Q: The target is a radical SAM protein from unclassified Candidatus Margulisiibacteriota: MNTIAYIIKNNLYLNITNSCSNDCTFCIRQKPHAFNDEFELWLDHEPSEVEILTSIKQPETFDEIVFCGYGEPLTRLAMVKSVAKYLKNKGCMIRVDTNGTSNLIHKKNIVPELVGLVDTVSISLNAHNAELYSELCCPKFGIKTFEEVLKFARLCKKLLPRTQLTVVEFPKVDIPACQKIADDIGVTLKIRRYYEEDYAGFK

The starting nanobody, numbered sequentially along its chain, is: QVQLQESGGGLVQAGGSLRLSCAASGSLSGLNIVGWYRQAPGKQRELVAVIINRVIEYADSVKGRFTISRDNAKNTVYLQMDSLRPEDTAVYYCNAGYLFLPFLNYWGQGTQVTVSS

Predicted structure:
Amino acid sequence: MNTIAYIIKNNLYLNITNSCSNDCTFCIRQKPHAFNDEFELWLDHEPSEVEILTSIKQPETFDEIVFCGYGEPLTRLAMVKSVAKYLKNKGCMIRVDTNGTSNLIHKKNIVPELVGLVDTVSISLNAHNAELYSELCCPKFGIKTFEEVLKFARLCKKLLPRTQLTVVEFPKVDIPACQKIADDIGVTLKIRRYYEEDYAGFK
Amino acid sequence: QVQLQESGGGLVQAGGSLRLSCAASGSLSGLNIVGWYRQAPGKQRELVAVIINRVIEYADSVKGRFTISRDNAKNTVYLQMDSLRPEDTAVYYCNAGYLFLPFLNYWGQGTQVTVSS
């Protein structure tokens, strides 16, 4: 079962790729199943534009349409732009949840290409320094990734309507330091627990 | 439905050891966060140990006594508990989830650990 579109509360989420720039030691090119059997995020193939658009029902009724899934959505930049353009023409609000490495992936500044298409970018900060980031996120681009994520966040703040950083609350993470990073960039910090009791509603 | 099932709990004398196991009915290999939590009667659930990718953290109360590990080939997470104390008595829960999708995480049903003085 392939889950391209899924609903959480009042948002529609689009899961469009398994590809990711962070090296998860638990995902060693095997096809892991998601833990929710009503809801499998690992894709058997990368969905075509037609498959993605066909999975979207009444998109204008949601608060946001969010590019977020098993992989990093901005690896498929052209697809994100095409689908977002369709959704913007329907009056939708678009968010991208990203690990913030897209400029490393594409070897250029791609943020201008999101202008007019993406209303909110939510960037996974997850650490207060490069050393912890590398331990937690296992970036394929190595230790320099953390600073590149911060540069990406600053570019998004400059060019896009809303930018936020996220962090998973975890004892080793210095939350006040993460808040200072967000404040220095001028964006909000969303703090998430590493478990959510409310998640049981995905059954 | 993917389920987590804990085992290995029981009654043990203070100073003893237990090894908890958490078996998954699906693959754990895509789950970046795995951990053990415990809940004593009348108290809130608290973190015991967690693995986030390459990072391992322990609650201060168990550091040096407990060791978390995982075996992806067996789809299993372990908690080795040494030098057990009566205050370690609790129901121990396994949890697994995703770093970048924190709203997707799962809990086991729990296993009782009782440490007698």

A: All structures and outcomes here are computed predictions, not measurements.

Q: Is changing the binder's arginine 54 to glycine and alanine 96 to tryptophan a predicted upgrade for binding?

A: No, it's a predicted downgrade, so the starting design remains the running best. Arg54 only brushes target Glu135 and Cys138, and Ala96 has no stable contact. The variant cannot be placed reliably, so contacts don't explain the loss.

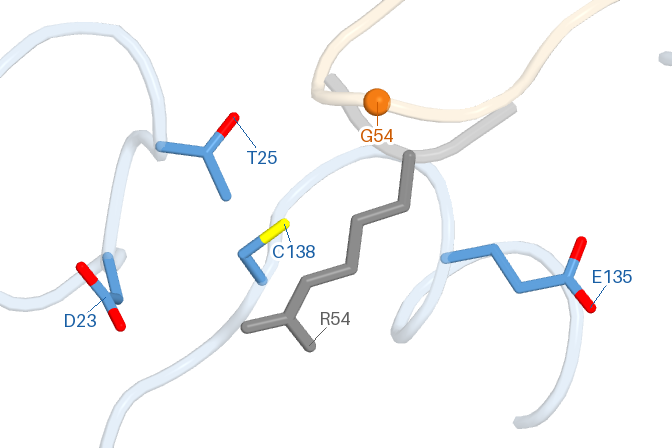
Arginine 54 to glycine, overlaid on the earlier pose, with the old residue gray, the new one orange, and target residues including Glu135 and Cys138 blue. Each close-up shows one of several predicted models, with close polar atoms joined by dashes; some don't hold up in repeat predictions, and the text doesn't count them.

Q: Do serine 29 to aspartate and glutamate 57 to serine improve, impair or maintain predicted binding?

A: They likely improve it, and both are kept. Ser29 grazes target Phe26, Cys27 and Gln30, whereas Asp29 rests against the oppositely charged target Arg29. Glu57 lies against target Phe170 and Lys172; the shorter serine meets Pro171 and hydrogen-bonds to the Lys172 backbone. Binder Ile56 and Asn95 also gain hydrogen bonds, to target Lys172 and Tyr194 respectively. Either change could be responsible.

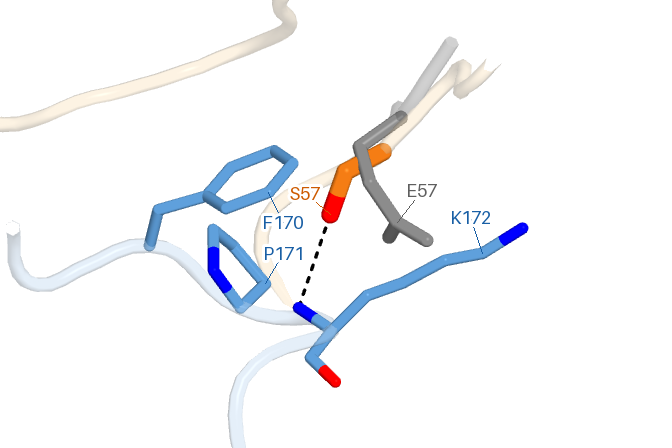
Glutamate 57 to serine, beside target Phe170, Pro171 and Lys172.

Q: Do tyrosine 98 to histidine and leucine 101 to isoleucine make this a better binder?

A: No, it's predicted to be about the same, and neither is kept. In CDR3, position 98 trades packing against target Tyr70 for a backbone hydrogen bond to target Arg192. Ile101, like leucine, touches target Gly69 and Tyr70. The pose shifts, and gains may offset losses.

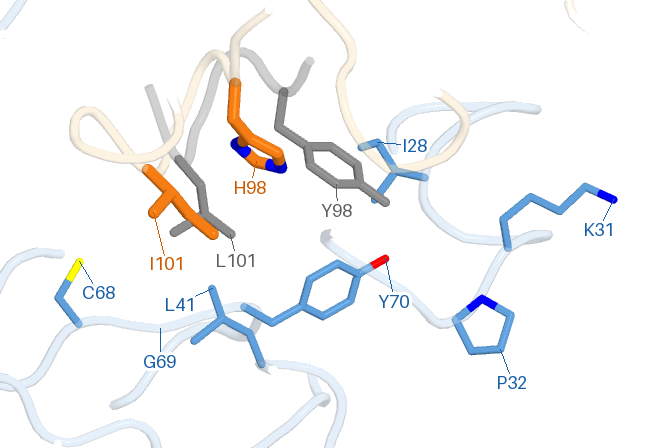
Tyrosine 98 to histidine and leucine 101 to isoleucine, with target Gly69 and Tyr70.

Q: Compared with the running best, does binding improve with leucine 104 to tryptophan and asparagine 105 to glutamine?

A: Yes, predicted binding improves, and both carry forward. Position 104 moves from target Phe35 to Leu41. Gln105 retains the packing against target Tyr194 and adds a hydrogen bond to its backbone, perhaps because glutamine reaches one carbon farther.

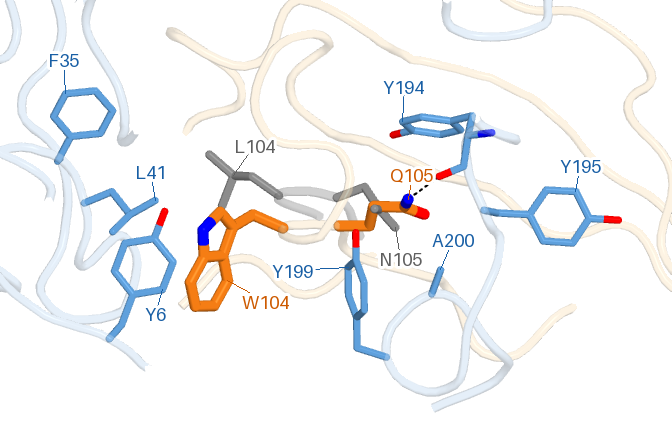
Leucine 104 to tryptophan and asparagine 105 to glutamine, with target Phe35, Leu41 and Tyr194.

Q: Is binding better after asparagine 53 to arginine and leucine 101 to phenylalanine, or not?

A: It's predicted to be far worse, so both are dropped. Asn53, in CDR2, sits against target Cys24 and Cys138 and hydrogen-bonds to the Leu136 backbone, while binder Leu101 touches target Gly69. Larger residues may crowd these spots, but the variant has no dependable pose.

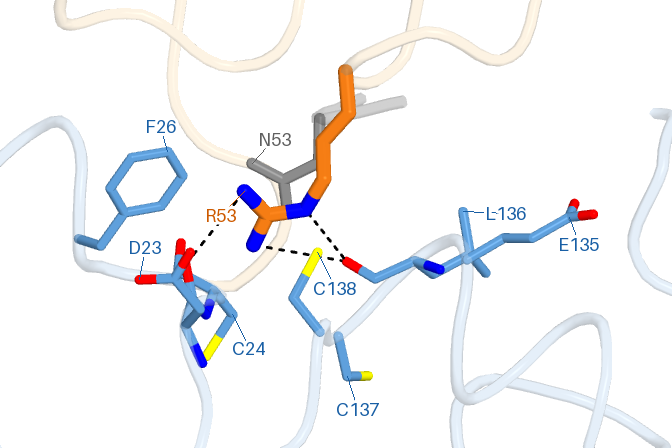
Asparagine 53 to arginine, near target Cys24, Leu136 and Cys138.

Q: Relative to the running best, does asparagine 53 to tryptophan with tyrosine 98 to valine give a tighter or looser binder?

A: Much looser, by prediction, and neither stays. The pose is unresolved. Tryptophan may not fit asparagine's niche by target Leu136, and valine lacks the ring and hydroxyl with which Tyr98 contacts target Tyr70 and bonds to its backbone.

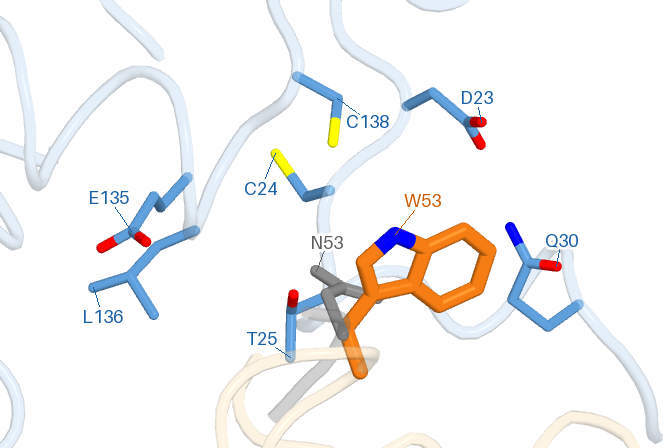
Asparagine 53 to tryptophan, near target Cys24, Leu136 and Cys138.

Q: Is aspartate 29 to glutamine with glutamine 105 to methionine an upgrade?

A: No, it's a predicted downgrade and is set aside. Binder position 29, in CDR1, now hardly reaches the target with either residue. Met105 still lies against target Tyr194 but cannot donate glutamine's hydrogen bond, a plausible cost, though the pose also moves.

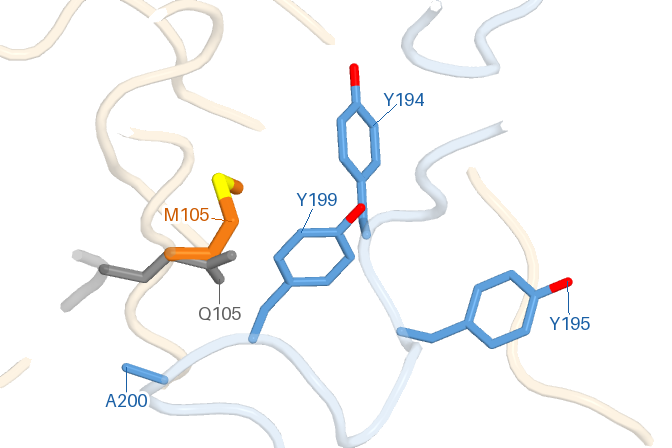
Glutamine 105 to methionine, beside target Tyr194, Tyr195 and Tyr199.

Q: Estimate whether asparagine 53 to phenylalanine with leucine 101 to methionine improves, impairs or maintains binding.

A: It likely impairs binding severely, so the running best stands. No trustworthy pose emerges. Phenylalanine cannot reproduce Asn53's side-chain bond to the target Leu136 backbone, although methionine could also fit poorly against target Gly69.

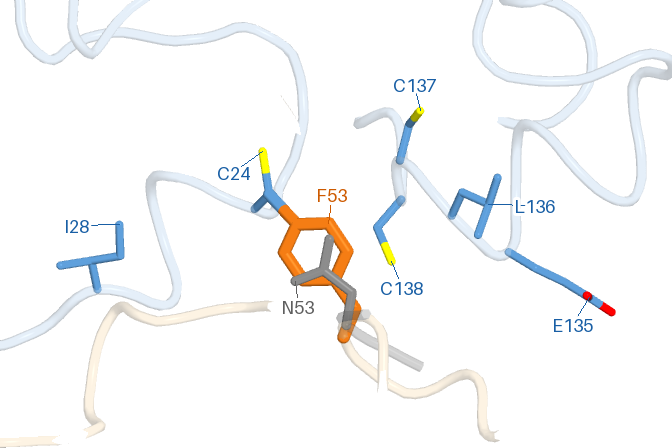
Asparagine 53 to phenylalanine, with target Cys24, Leu136 and Cys138.

Q: Do serine 57 to tyrosine and leucine 99 to valine make a better binder?

A: No, a much worse one in the prediction, and both are discarded. Tyr57 keeps serine's contact with target Pro171, but position 99 leaves target Val168 for Phe170 and Tyr194. The binder shifts, losing its Val50 contact with target Phe170 and its Gly97 backbone bond to target Tyr194. Valine may be too short to hold leucine's place.

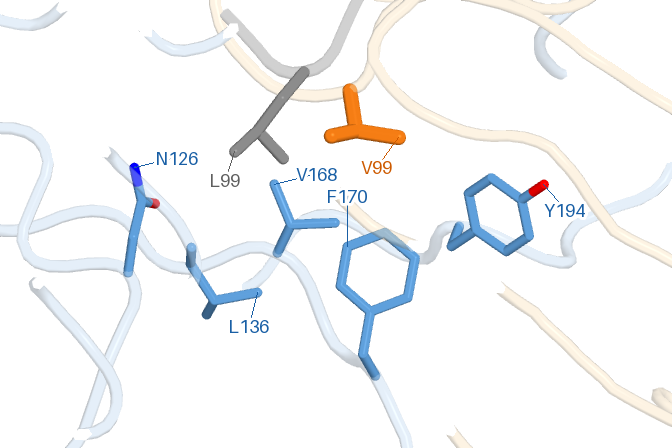
Leucine 99 to valine, among target Val168, Phe170 and Tyr194.

Q: Against the running best, does the version with asparagine 95 to isoleucine and leucine 101 to tyrosine have improved binding?

A: No, predicted binding declines sharply, and neither is kept. Its placement is uncertain. Isoleucine has no polar group to replace Asn95's hydrogen bond to target Tyr194, and tyrosine may be too bulky where Leu101 meets target Gly69.

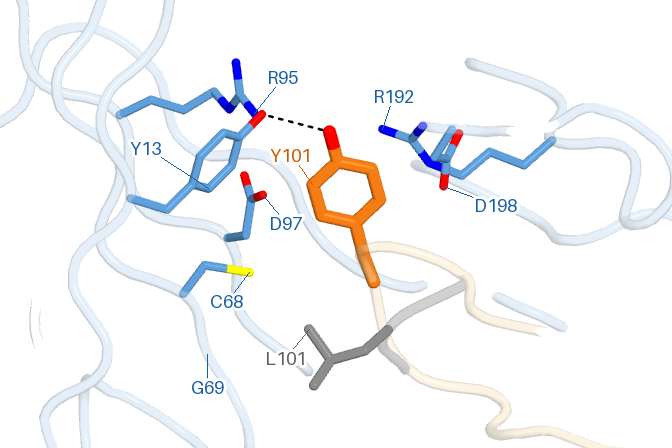
Leucine 101 to tyrosine, near target Cys68, Gly69 and Arg192.

Q: Is binding better after asparagine 95 to tryptophan and tyrosine 98 to methionine?

A: No, it's computed to be worse, so neither stays. Trp95 still touches target Tyr194, and Met98 still touches target Tyr70, but both side-chain hydrogen bonds disappear. A backbone bond to target Tyr194 passes from binder Gly97 to Met98. Packing apparently doesn't make up for the lost polar contacts.

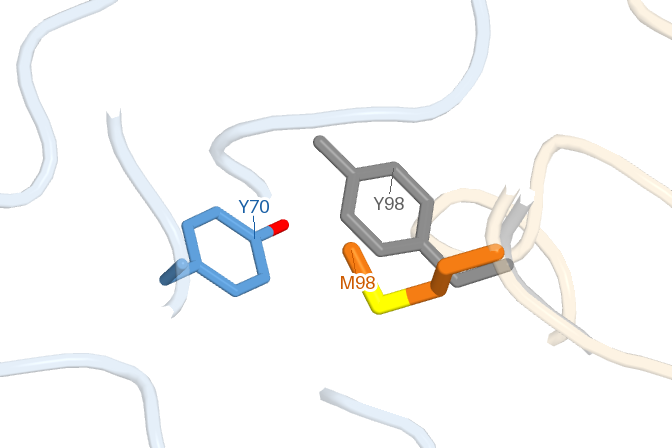
Tyrosine 98 to methionine, beside target Tyr70.

Q: Is the variant with leucine 31 to asparagine and asparagine 95 to arginine tighter or looser than the running best?

A: Far looser, as modelled, and it is dropped. Binder Leu31 has no consistent target contact, while Asn95 bonds to target Tyr194. A long, charged arginine may not fit there, but without a credible pose, an effect of position 31 on CDR1's shape remains possible.

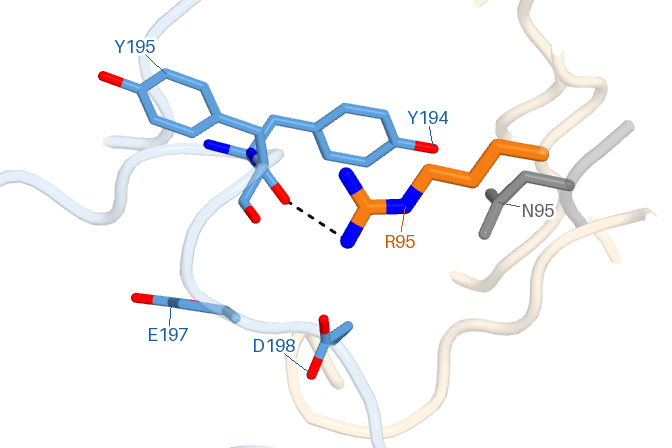
Asparagine 95 to arginine, with target Tyr194, Tyr195, Glu197 and Asp198.

Q: Is asparagine 32 to methionine with isoleucine 33 to phenylalanine an upgrade?

A: No, it's a large predicted downgrade, leaving the running best in place. In CDR1, Asn32 rests against target Cys24, and Ile33 against target Phe170 and Tyr194. The bigger replacements may overfill that space, though the variant's pose is too uncertain to tell.

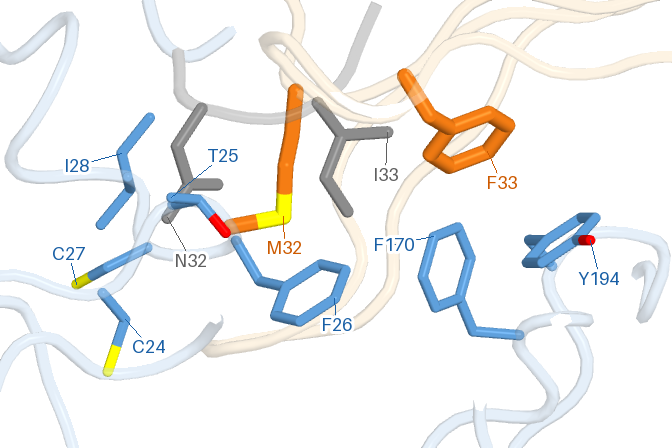
Asparagine 32 to methionine and isoleucine 33 to phenylalanine, with target Cys24, Phe170 and Tyr194.

Q: Do tyrosine 98 to leucine and tyrosine 106 to proline improve, impair or maintain binding?

A: They're expected to impair it greatly, and neither is retained. Leu98 keeps the packing against target Tyr70 but loses the hydrogen bond. The pose moves, and binder Asn95 and Gly97 lose their bonds to target Tyr194. Position 106 has no lasting contact either way, but proline could distort the CDR3 backbone.

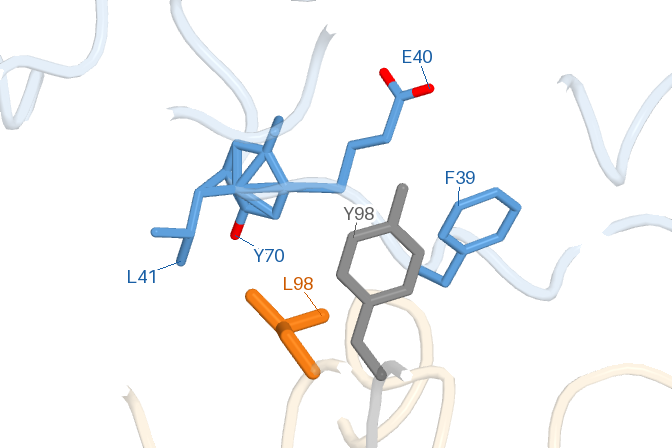
Tyrosine 98 to leucine, near target Leu41 and Tyr70.

Q: Do isoleucine 52 to threonine and tyrosine 98 to histidine make this a better binder?

A: No, a far worse one by prediction, so both go. The variant has no reliable pose. Binder Ile52 nestles against target Leu136 and Phe170, a hydrophobic patch that smaller, polar threonine may suit poorly. His98 appears in the earlier neutral round, which casts suspicion on threonine, although the surrounding sequence differs and Tyr98 now has a bond to target Tyr70 to lose.

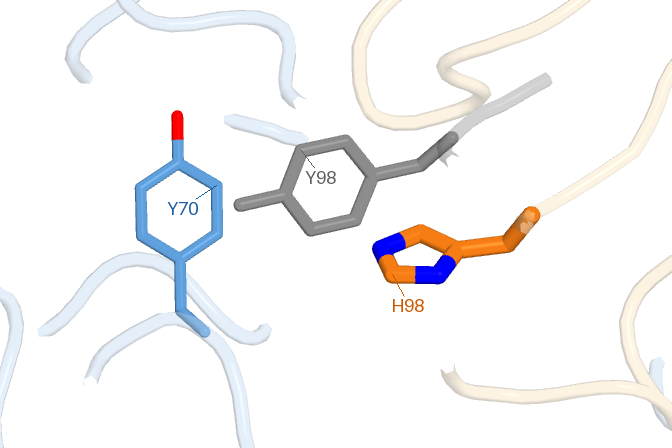
Tyrosine 98 to histidine, beside target Tyr70.

Q: Compared with the running best, does binding improve with glycine 97 to tyrosine and glutamine 105 to methionine?

A: No, modelled binding declines, and neither carries forward. Both positions lose hydrogen bonds to target Tyr194. Tyr97 only skims target Val168, Phe170 and Tyr194, while Met105 lies against target Tyr194 and Tyr199. The binder shifts and its Asn95 bond goes too, so a weakened polar network may explain the decline.

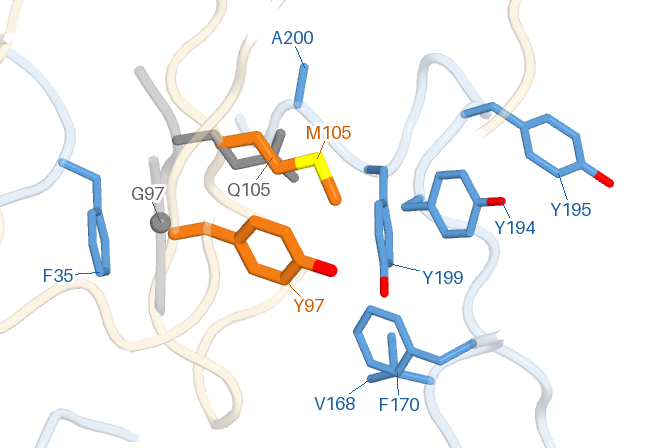
Glycine 97 to tyrosine and glutamine 105 to methionine, with target Phe170, Tyr194 and Tyr199.

Q: Is binding better after asparagine 95 to threonine and tryptophan 104 to leucine, or not?

A: Yes, it's predicted to be far better, and both are kept. Thr95 preserves the packing and hydrogen bond with target Tyr194. The restored Leu104 gives up target Leu41 and only grazes Phe35 and Asn36. Binder Ala96 replaces Gly97 in bonding to target Tyr194, while binder Leu47 and Leu99 gain contacts with target Phe170 and Asn126 respectively. Compact threonine may seat CDR3 better, but the two changes can't be separated.

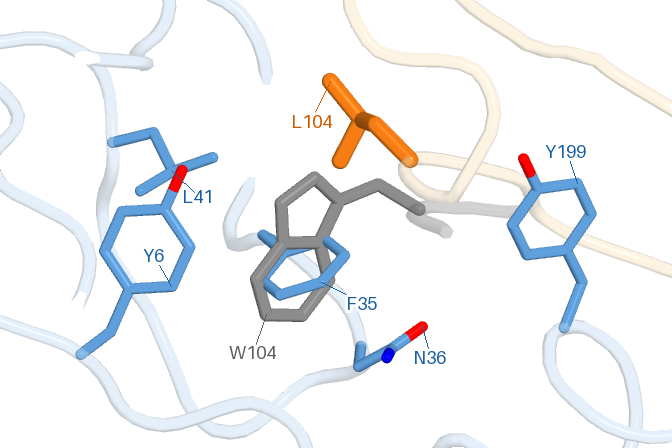
Tryptophan 104 to leucine, near target Phe35, Asn36 and Leu41.

Q: Which design is best overall?

A: It combines serine 29 to aspartate, glutamate 57 to serine, asparagine 95 to threonine and asparagine 105 to glutamine. Its interface is confidently modelled, and its predicted binding is far better than the starting design's: QVQLQESGGGLVQAGGSLRLSCAASGSLDGLNIVGWYRQAPGKQRELVAVIINRVISYADSVKGRFTISRDNAKNTVYLQMDSLRPEDTAVYYCTAGYLFLPFLQYWGQGTQVTVSS

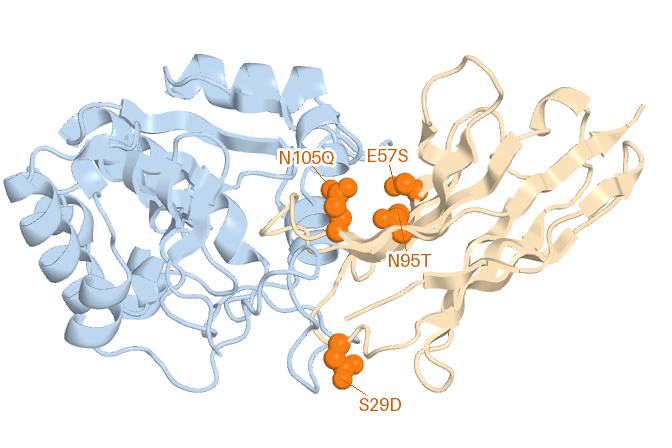
The whole final complex, with the target pale blue, the binder pale orange and side chains that differ from the start as orange spheres.

Q: What does this target want from a binder?

A: The predictions favor hydrogen bonds and packing around target Tyr194. The binder supplies the bonds through small, polar Thr95, the Ala96 backbone and the longer Gln105, and the packing through Ile33, Tyr37 and Trp107.

In CDR2, they favor hydrophobic Ile52 against target Leu136 and Phe170, compact Asn53 bonding to the target Leu136 backbone, Arg54 forming a salt bridge with target Glu135, and small Ser57 beside target Pro171. In CDR3, they favor Tyr98 bonding to the target Tyr70 backbone, Leu99 reaching target Val168, and a branched aliphatic residue at 101 against target Gly69. The binder's unchanged Phe100 and Phe103 add aromatic packing.

Because the changes come in pairs, single-position lessons are inferences. Still, the predictions argue against bulk at binder positions 53, 95 and 97, aromatics at 101, enlarging 32 and 33 together, shortening 52 or 99, and trading the hydrogen-bonding side chains at 95, 98 and 105 for purely hydrophobic ones.